# Designing a minibinder for a PemK/MazF family toxin

A leucine on a loop of the target, flanked by lysine and glutamate, offers a nonpolar foothold in a largely polar site. The target is a type II toxin-antitoxin system PemK/MazF family toxin from Companilactobacillus, and the binder is a helical protein of 88 residues. All structures and binding outcomes here come from computation, not experiment.

Target: MIEQGAIIYIDFEPHSGHEMGGHDSKNGNIRRPMVVISNNRYNDQTGLVLGMGVTSNSKMLENNNLFVPFADQISGVKGMISTINFSCFDFDTRNGKVVGKVSEIVLNKLLKNANFILSNK

Starting binder: NLLKELEKKVKQFEKLAEEVKKSVFEGDDDDDDDDKEVLWEALMNQAEFEQMAEIIEKDPNVDDSKIEKVIKEMDKSMKKFEKFLASR

Here is the predicted structure of the unmutated complex.
């Protein structure tokens, strides 16, 4: 059961254009952490997840609120959640693996940014 | 009490991280990779302390010495970034 706010590793390849790819695809690492923002019912009923990819590249920092910092001490995953890399993946066929869960504070920030993306208001 | 002090420190760190962000992006060279590394560290420390504070607030058995340790680590980290800002 994939919960909203789950931190997962999942295959980010193949990708295209401005899509986020694997963490180090050049060296064969097609995996990347992602935070699931789709709700539990959607995840369970569809086998899909909607989420936002995580980057550890400080050079991607910009003067805006599109990157949300987070750290999860249990899984050891930390970095910036890119709210503009909002993806829909099939959890099973992209070899998803749950490793942790973000805090309620972080999740609420992600949902707020997702609403900005989905709404003209 | 110590929980209120912890909450206050988290807010102070958030404000400090925002000041670092402004210094990095509104300074003479807003694309300096070394400055972005400092900002990255400040943002990661902020996120770590926010998670620690949330865990502590939800733990009914939290030990005061654990809270004091986190506050001390936050103060140490804040001094580092305050020195960065002062050097600008």
């Amino acid at each position: 059961m994939i919960e909203q706010g789950a931190i997962i590793y999942i295959d980010f390849e193949p990708h295209s254009g401005h899509e986020m790819g694997g963490h180090d695809s050049k060296n064969g690492n097609i995996r990347r952490p992602m935070v699931v923002i789709s709700n539990n019912r959607y995840n369970d009923q569809t086998g899909l997840v909607l989420g936002m990819g995580v980057t550890s590249n400080s050079k991607m920092l910009e003067n805006n609120n599109l990157f949300v910092p987070f750290a999860d001490q249990i899984s050891g995953v930390k970095g910036m959640i890119s709210t503009i890399n909002f993806s829909c993946f099939d959890f099973d066929t992209r070899n998803g693996k749950v490793v942790g869960k973000v805090s309620e504070i972080v999740l609420n920030k992600l949902l707020k940014n997702a609403n900005f993306i989905l709404s003209n208001k | 009490n110590l929980l209120k002090e912890l909450e206050k420190k988290v807010k102070q760190f958030e404000k400090l991280a925002e000041e670092v962000k402004k210094s990095v992006f509104e300074g003479d060279d807003d694309d300096d990779d070394d400055d972005k590394e400092v900002l990255w560290e400040a943002l990661m420390n902020q996120a770590e302390f926010e998670q620690m504070a949330e865990i502590i607030e939800k733990d009914p058995n939290v030990d005061d010495s654990k809270i004091e340790k986190v506050i001390k680590e936050m103060d140490k980290s804040m001094k580092k970034f305050e020195k960065f800002l002062a050097s600008r």

Each mutant is compared with the parent sequence, the best design so far. Substituted positions belong to the binder, mostly to its second helix, and the residues they contact belong to the target.

## L43->F/M44->D/Q51->E

L43 packs against the target's P69 and M80, M44 against P69 and K78 through M80, and Q51 hydrogen-bonds along A71 through Q73. How do a ring and two acids fare?

Predicted affinity falls sharply, and no reliable pose emerges. Burying aspartate in place of methionine is a plausible cost.

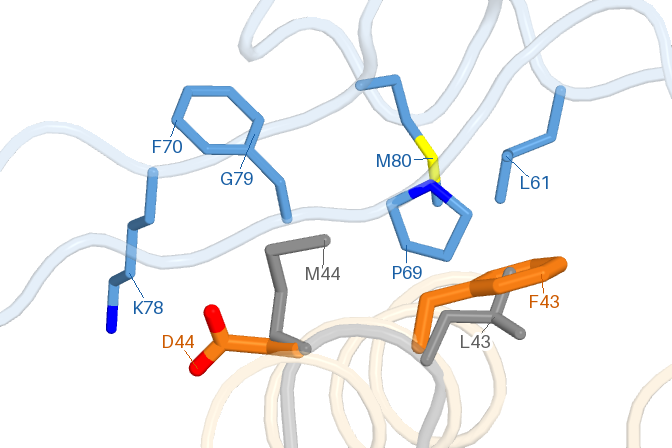
M44->D and L43->F overlaid on the parent pose near target P69 and M80, with old side chains gray, new ones orange and target residues blue. In every panel, a dashed line is a polar contact in that particular model; the text follows the consensus of the predictions, so the two can differ.

## E37->D/L39->A/L43->F

E37 hydrogen-bonds to the target's S58, L39 rests on L61, and L43 on P69 and M80. What comes of shortening two and enlarging the third?

Predicted affinity decreases greatly, leaving the placement uncertain. Alanine probably uncovers L61, though phenylalanine at 43 is now a repeat suspect.

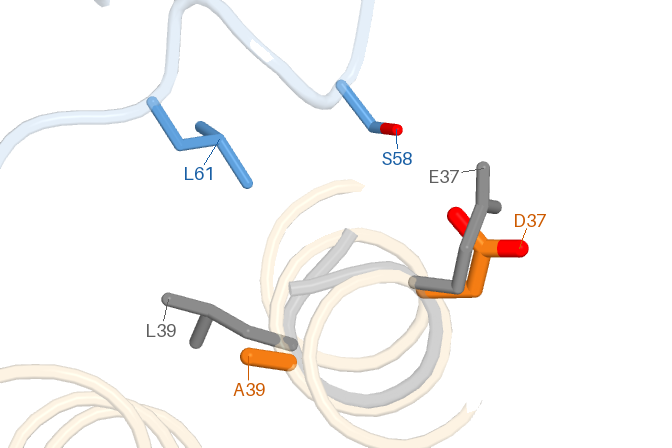
E37->D and L39->A overlaid on the parent pose near target S58 and L61.

## K36->Q/A47->I

K36 hydrogen-bonds to the target's L61 backbone, while A47 sits against P69 and F70. How does the interface respond?

Predicted affinity falls steeply, with no dependable pose. Branched isoleucine may not fit where alanine does.

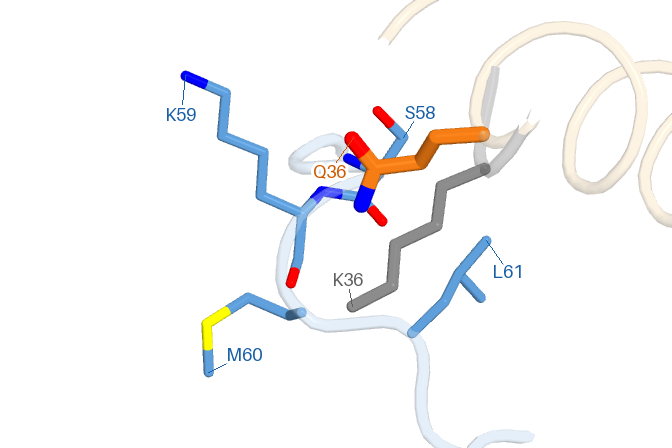
K36->Q overlaid on the parent pose beside target S58 through L61.

## K21->L/L39->F/E54->M

K21 contacts the target's N63 and N64, L39 meets L61, and E54 hydrogen-bonds to S103 and E104. What does a more hydrophobic face do?

The decrease in predicted affinity is large, and the pose becomes uncertain. Lost hydrogen bonds or crowding at L61 could be responsible.

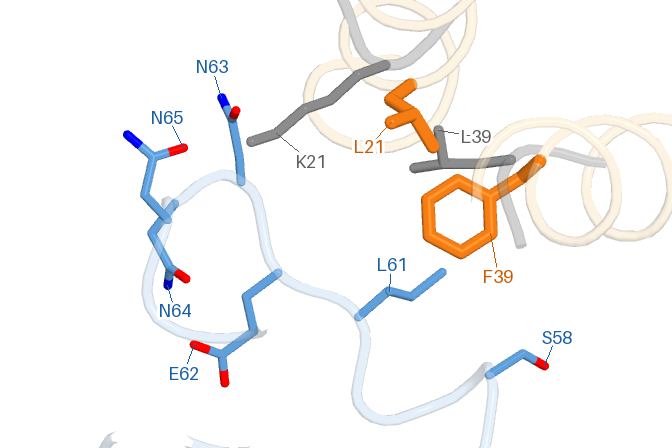
K21->L and L39->F overlaid on the parent pose near target L61 through N65.

## E48->M/E54->L/D64->K

E48 touches the target's A71 and pairs with K78. E54 bonds to S103 and E104, close to the latter's negative charge, and D64 has no steady partner. What follows from replacing three acids?

Predicted affinity increases, and this mutant becomes the parent. L54 and the binder's E50 now pack on the target's I105, while M48 only grazes A71 and Q73 and K64 stays unengaged. Trading repulsion for nonpolar contact at 54 likely helps, although no substitution is tested alone.

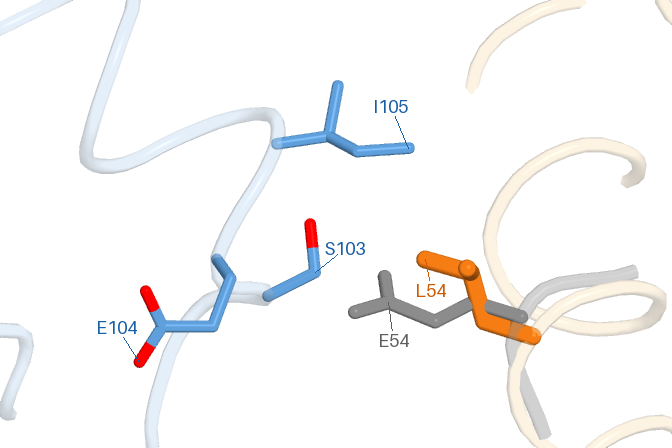
E54->L beside target S103, E104 and I105.

## K21->E/E37->L/L39->N

K21 contacts the target's N63 through N65, E37 bonds to S58, and L39 covers L61. Where does rearranging their polarity lead?

It leads to a steep fall in predicted affinity and no trustworthy pose. Leucine cannot hydrogen-bond to S58, and asparagine is probably poor cover for L61.

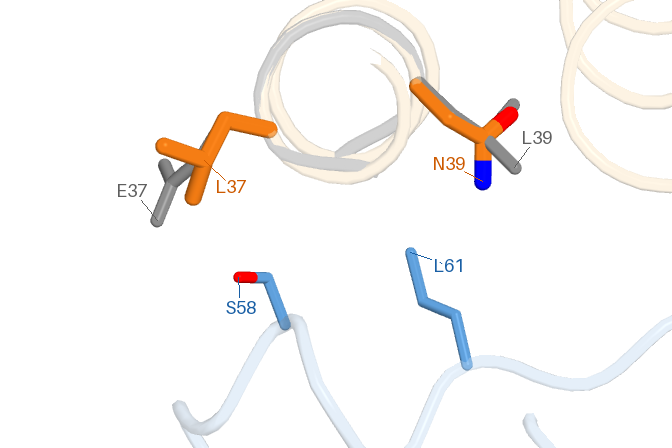
E37->L and L39->N overlaid on the parent pose near target S58 and L61.

## F25->L/Q51->S/I55->N

F25 lies across the target's L61 through N63, Q51 bonds along A71 through Q73, and I55 has no steady contact. What changes with these side chains?

Predicted affinity rises greatly, giving a new parent. S51 hydrogen-bonds to the Q73 backbone, N55 also bonds to Q73, and L25 packs on E62. The binder's A47 and M48 settle onto A71, while its D33 loses a salt bridge to K59. Compact serine may let the helix sit closer.

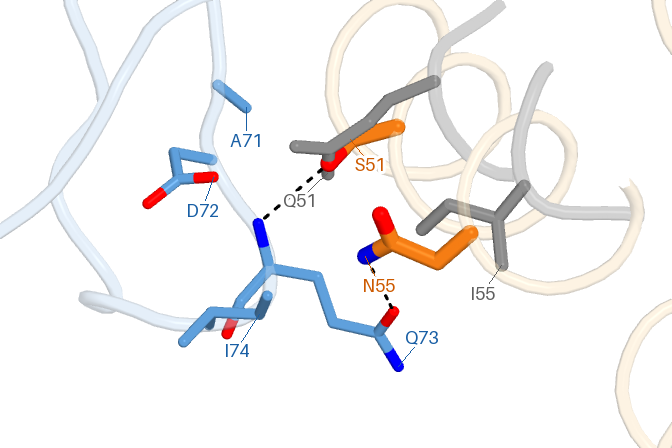
Q51->S and I55->N beside target A71 through I74.

## K9->L/Q46->H

Neither K9 nor Q46 steadily touches the target. What effect do these substitutions have?

Predicted affinity increases, and both are carried forward. Neither new residue engages the target, but the binder's E26 gains a hydrogen bond to N63. The contacts do not explain how this comes about.

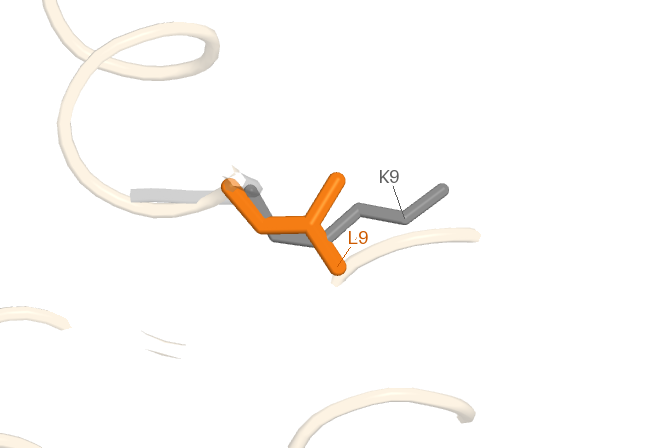
K9->L, with no target residue near enough to draw.

## L25->I/A47->I

L25 packs on the target's E62 and N63, and A47 on F70 and A71. How do two isoleucines compare?

Predicted affinity falls a long way, without a credible pose. Both mutants carrying I47 share this result, suggesting that space there is tight.

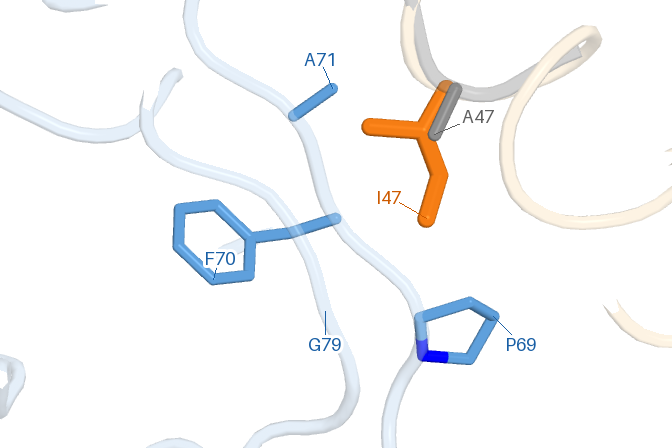
A47->I overlaid on the parent pose near target P69 through A71.

## L25->F/S51->Q/N55->E

L25 meets the target's E62 and N63, while S51 and N55 bond to Q73. What happens when two starting residues return alongside a glutamate?

Predicted affinity decreases markedly. F25 regains L61, but Q51 merely brushes the target and E55 has no steady partner. Losing both bonds to Q73 probably outweighs the added packing.

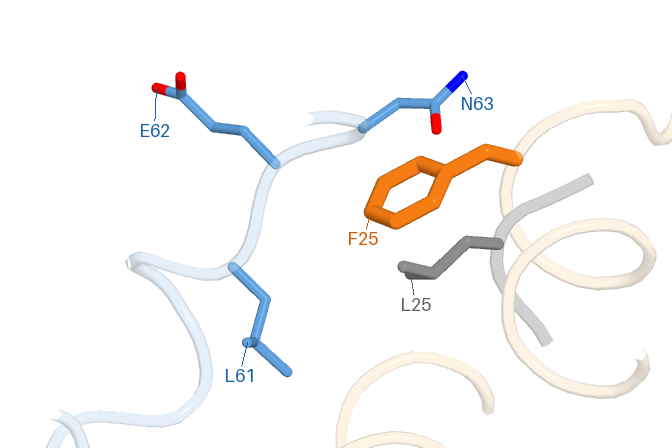
L25->F beside target L61 through N63.

## L39->K/E50->Q

L39 packs on the target's L61, and E50 on I105. What does a shift toward positive charge bring?

It brings a large fall in predicted affinity. Both replacements scarcely reach their partners, so weaker packing at two nonpolar spots is the likely reason.

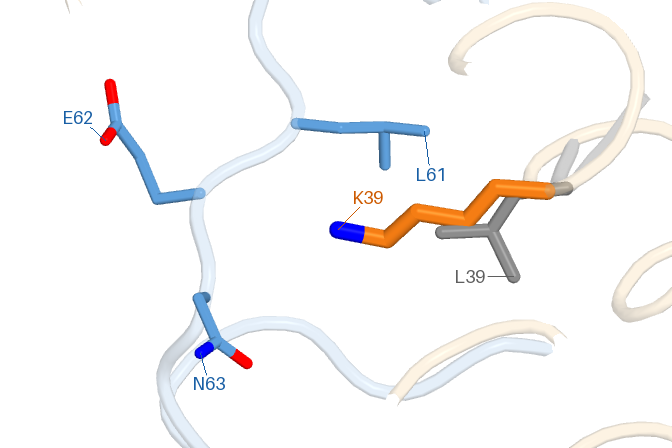
L39->K beside target L61 through N63.

## L25->N/M44->L/M52->W

L25 touches the target's E62 and N63, M44 lies against P69, K78 and G79, and M52 against Q73. How does reshaping them turn out?

Predicted affinity decreases steeply, and the binder has no clear placement. Leucine may lack methionine's reach, or tryptophan may crowd Q73.

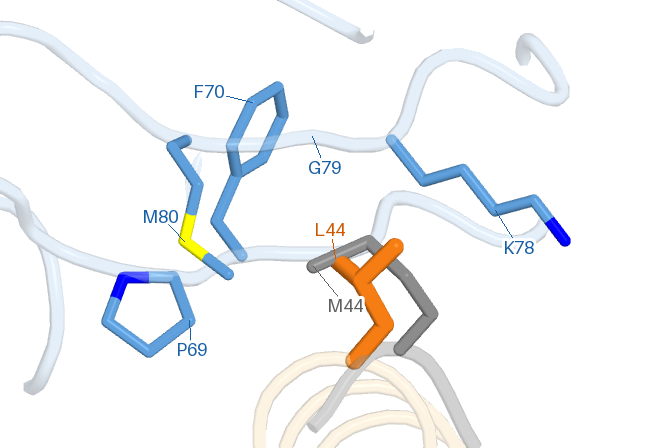
M44->L overlaid on the parent pose near target P69 and K78 through M80.

## L25->E/L43->Y/L54->E

These leucines pack on the target's E62 and N63, P69, and I105, respectively. What do polar groups do here?

Predicted affinity falls substantially. Y43 adds contact with L61, but E25 disengages and E54 trades I105 for a bond to S103. The acids may be repelled by the target's E62 and E104.

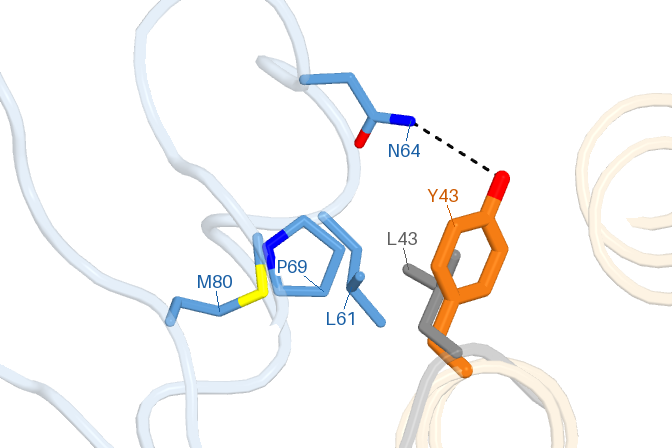
L43->Y among target L61, N64, P69 and M80.

## L25->M/E37->S/M48->S

L25 meets the target's E62 and N63, E37 now just grazes S58, and M48 spans A71 through Q73. What results from a methionine and two serines?

A large decrease in predicted affinity results. M25 shifts toward L61, and S37 loses contact. S48 bonds to Q73, but the binder's S51 no longer does, and the lost packing at 48 probably adds to the cost.

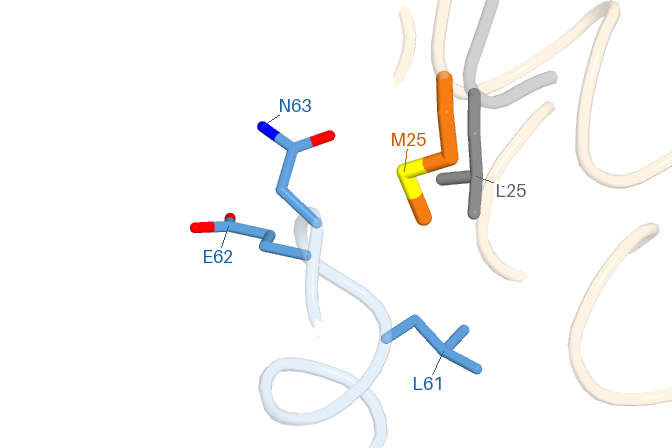
L25->M beside target L61 through N63.

## D32->S/N55->E

D32, in a binder loop, has no steady partner, while N55 hydrogen-bonds to the target's Q73. What does relocating a negative charge do?

Predicted affinity falls sharply. S32 remains unengaged, and E55 rests on Q73 without bonding. Both mutants with E55 lose this bond, which suggests that asparagine's shorter amide suits Q73, though a loop effect remains possible.

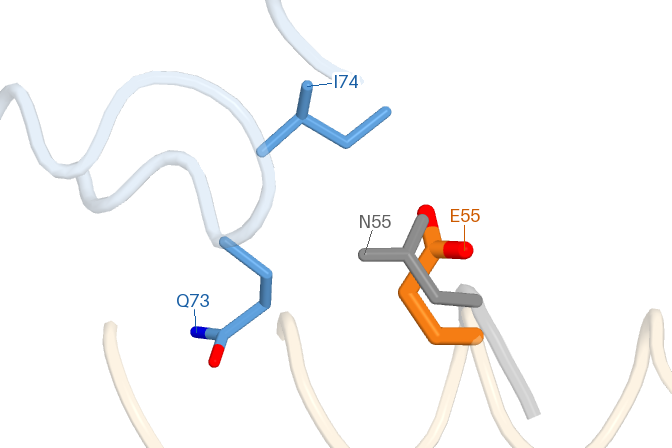
N55->E beside target Q73 and I74.

## K36->Q/L39->M/L54->Q

K36 lightly touches the target's L61, L39 packs on it, and L54 packs on I105. How do flexible, neutral replacements fare?

Predicted affinity decreases greatly. M39 keeps L61, but both glutamines only skim the target, and the binder's L25 and E26 lose their contacts. Poorer cover of I105 probably contributes.

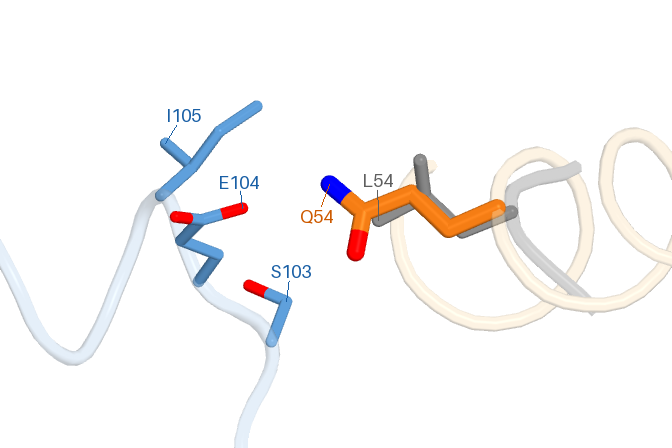
L54->Q beside target S103 through I105.

## W40->Y/M44->F/M52->H

W40 spans the target's S56 through S58, L61, G79 and M80. M44 meets P69, K78 and G79, and M52 meets Q73. What comes of three new rings?

Predicted affinity falls drastically, and no convincing pose remains. Tyrosine may not fill the space of tryptophan's indole, and phenylalanine may be too rigid at 44.

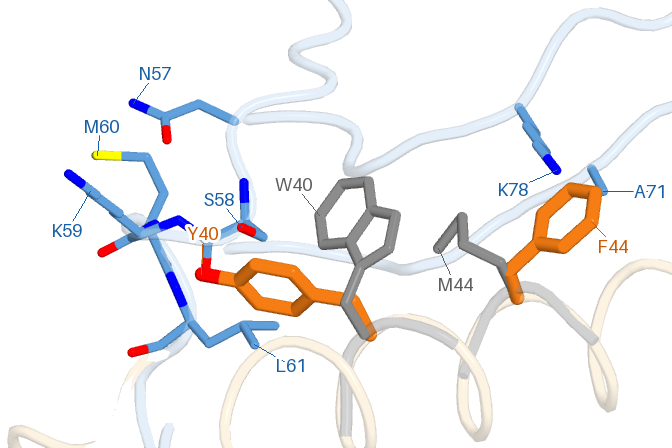
W40->Y and M44->F overlaid on the parent pose near target N57 through L61, A71 and K78.

## S51->E/L54->F

S51 bonds to the target's Q73 backbone, and L54 packs on I105. What is the effect of enlarging both?

The predicted affinity is much decreased. F54 keeps I105, but E51 bonds to S103 instead of Q73, and the binder's A47 and M48 lose their packing on A71. The added bulk may displace the helix.

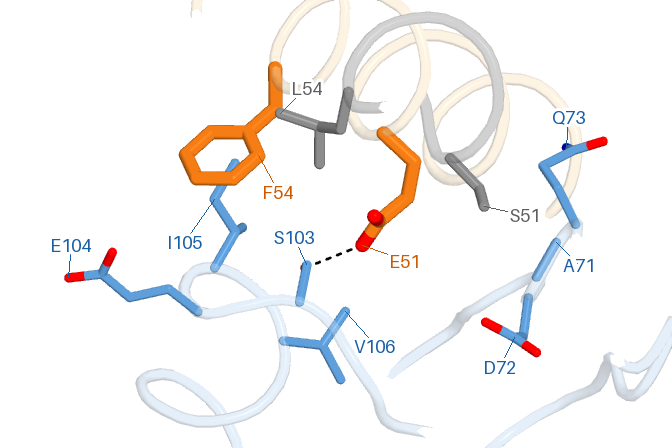
S51->E and L54->F near target A71 through Q73 and S103 through V106.

## What this target wants

The best design carries K9->L/F25->L/Q46->H/E48->M/Q51->S/E54->L/I55->N/D64->K. Its modelled interface is confident, and its predicted affinity is far above that of the start.

Final binder: NLLKELEKLVKQFEKLAEEVKKSVLEGDDDDDDDDKEVLWEALMNHAMFESMALNIEKDPNVDKSKIEKVIKEMDKSMKKFEKFLASR

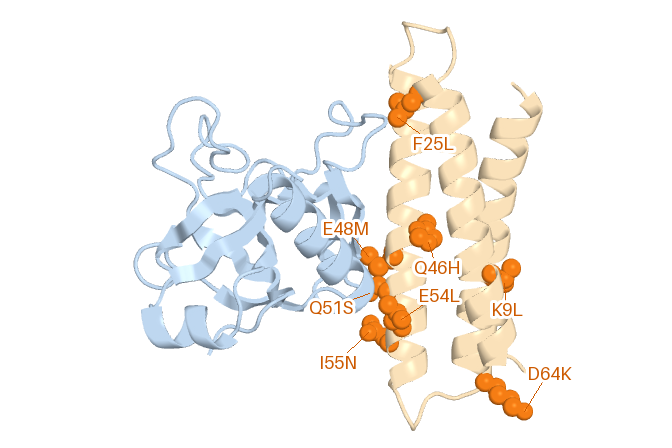
The final complex, with the target pale blue, the binder pale orange and changed side chains as orange spheres.

The predictions favor a nonpolar stripe along the binder's second helix: L39 on the target's L61, a broad W40 between that loop and M80, L43 and M44 on P69, a small A47 against F70 and A71, and M48 across A71 through Q73. Farther along, they favor compact hydrogen-bonding residues at 51 and 55 around the target's Q73, with M52 alongside, and L54 and E50 against I105. On the first helix, L25 and E26 hold the target's loop at E62 and N63.

The same predictions argue against bulk at 47 or 51, acids at 25, 44, 54 or 55, and small or polar residues at 39. Because substitutions always come in groups, each single-position preference remains an inference.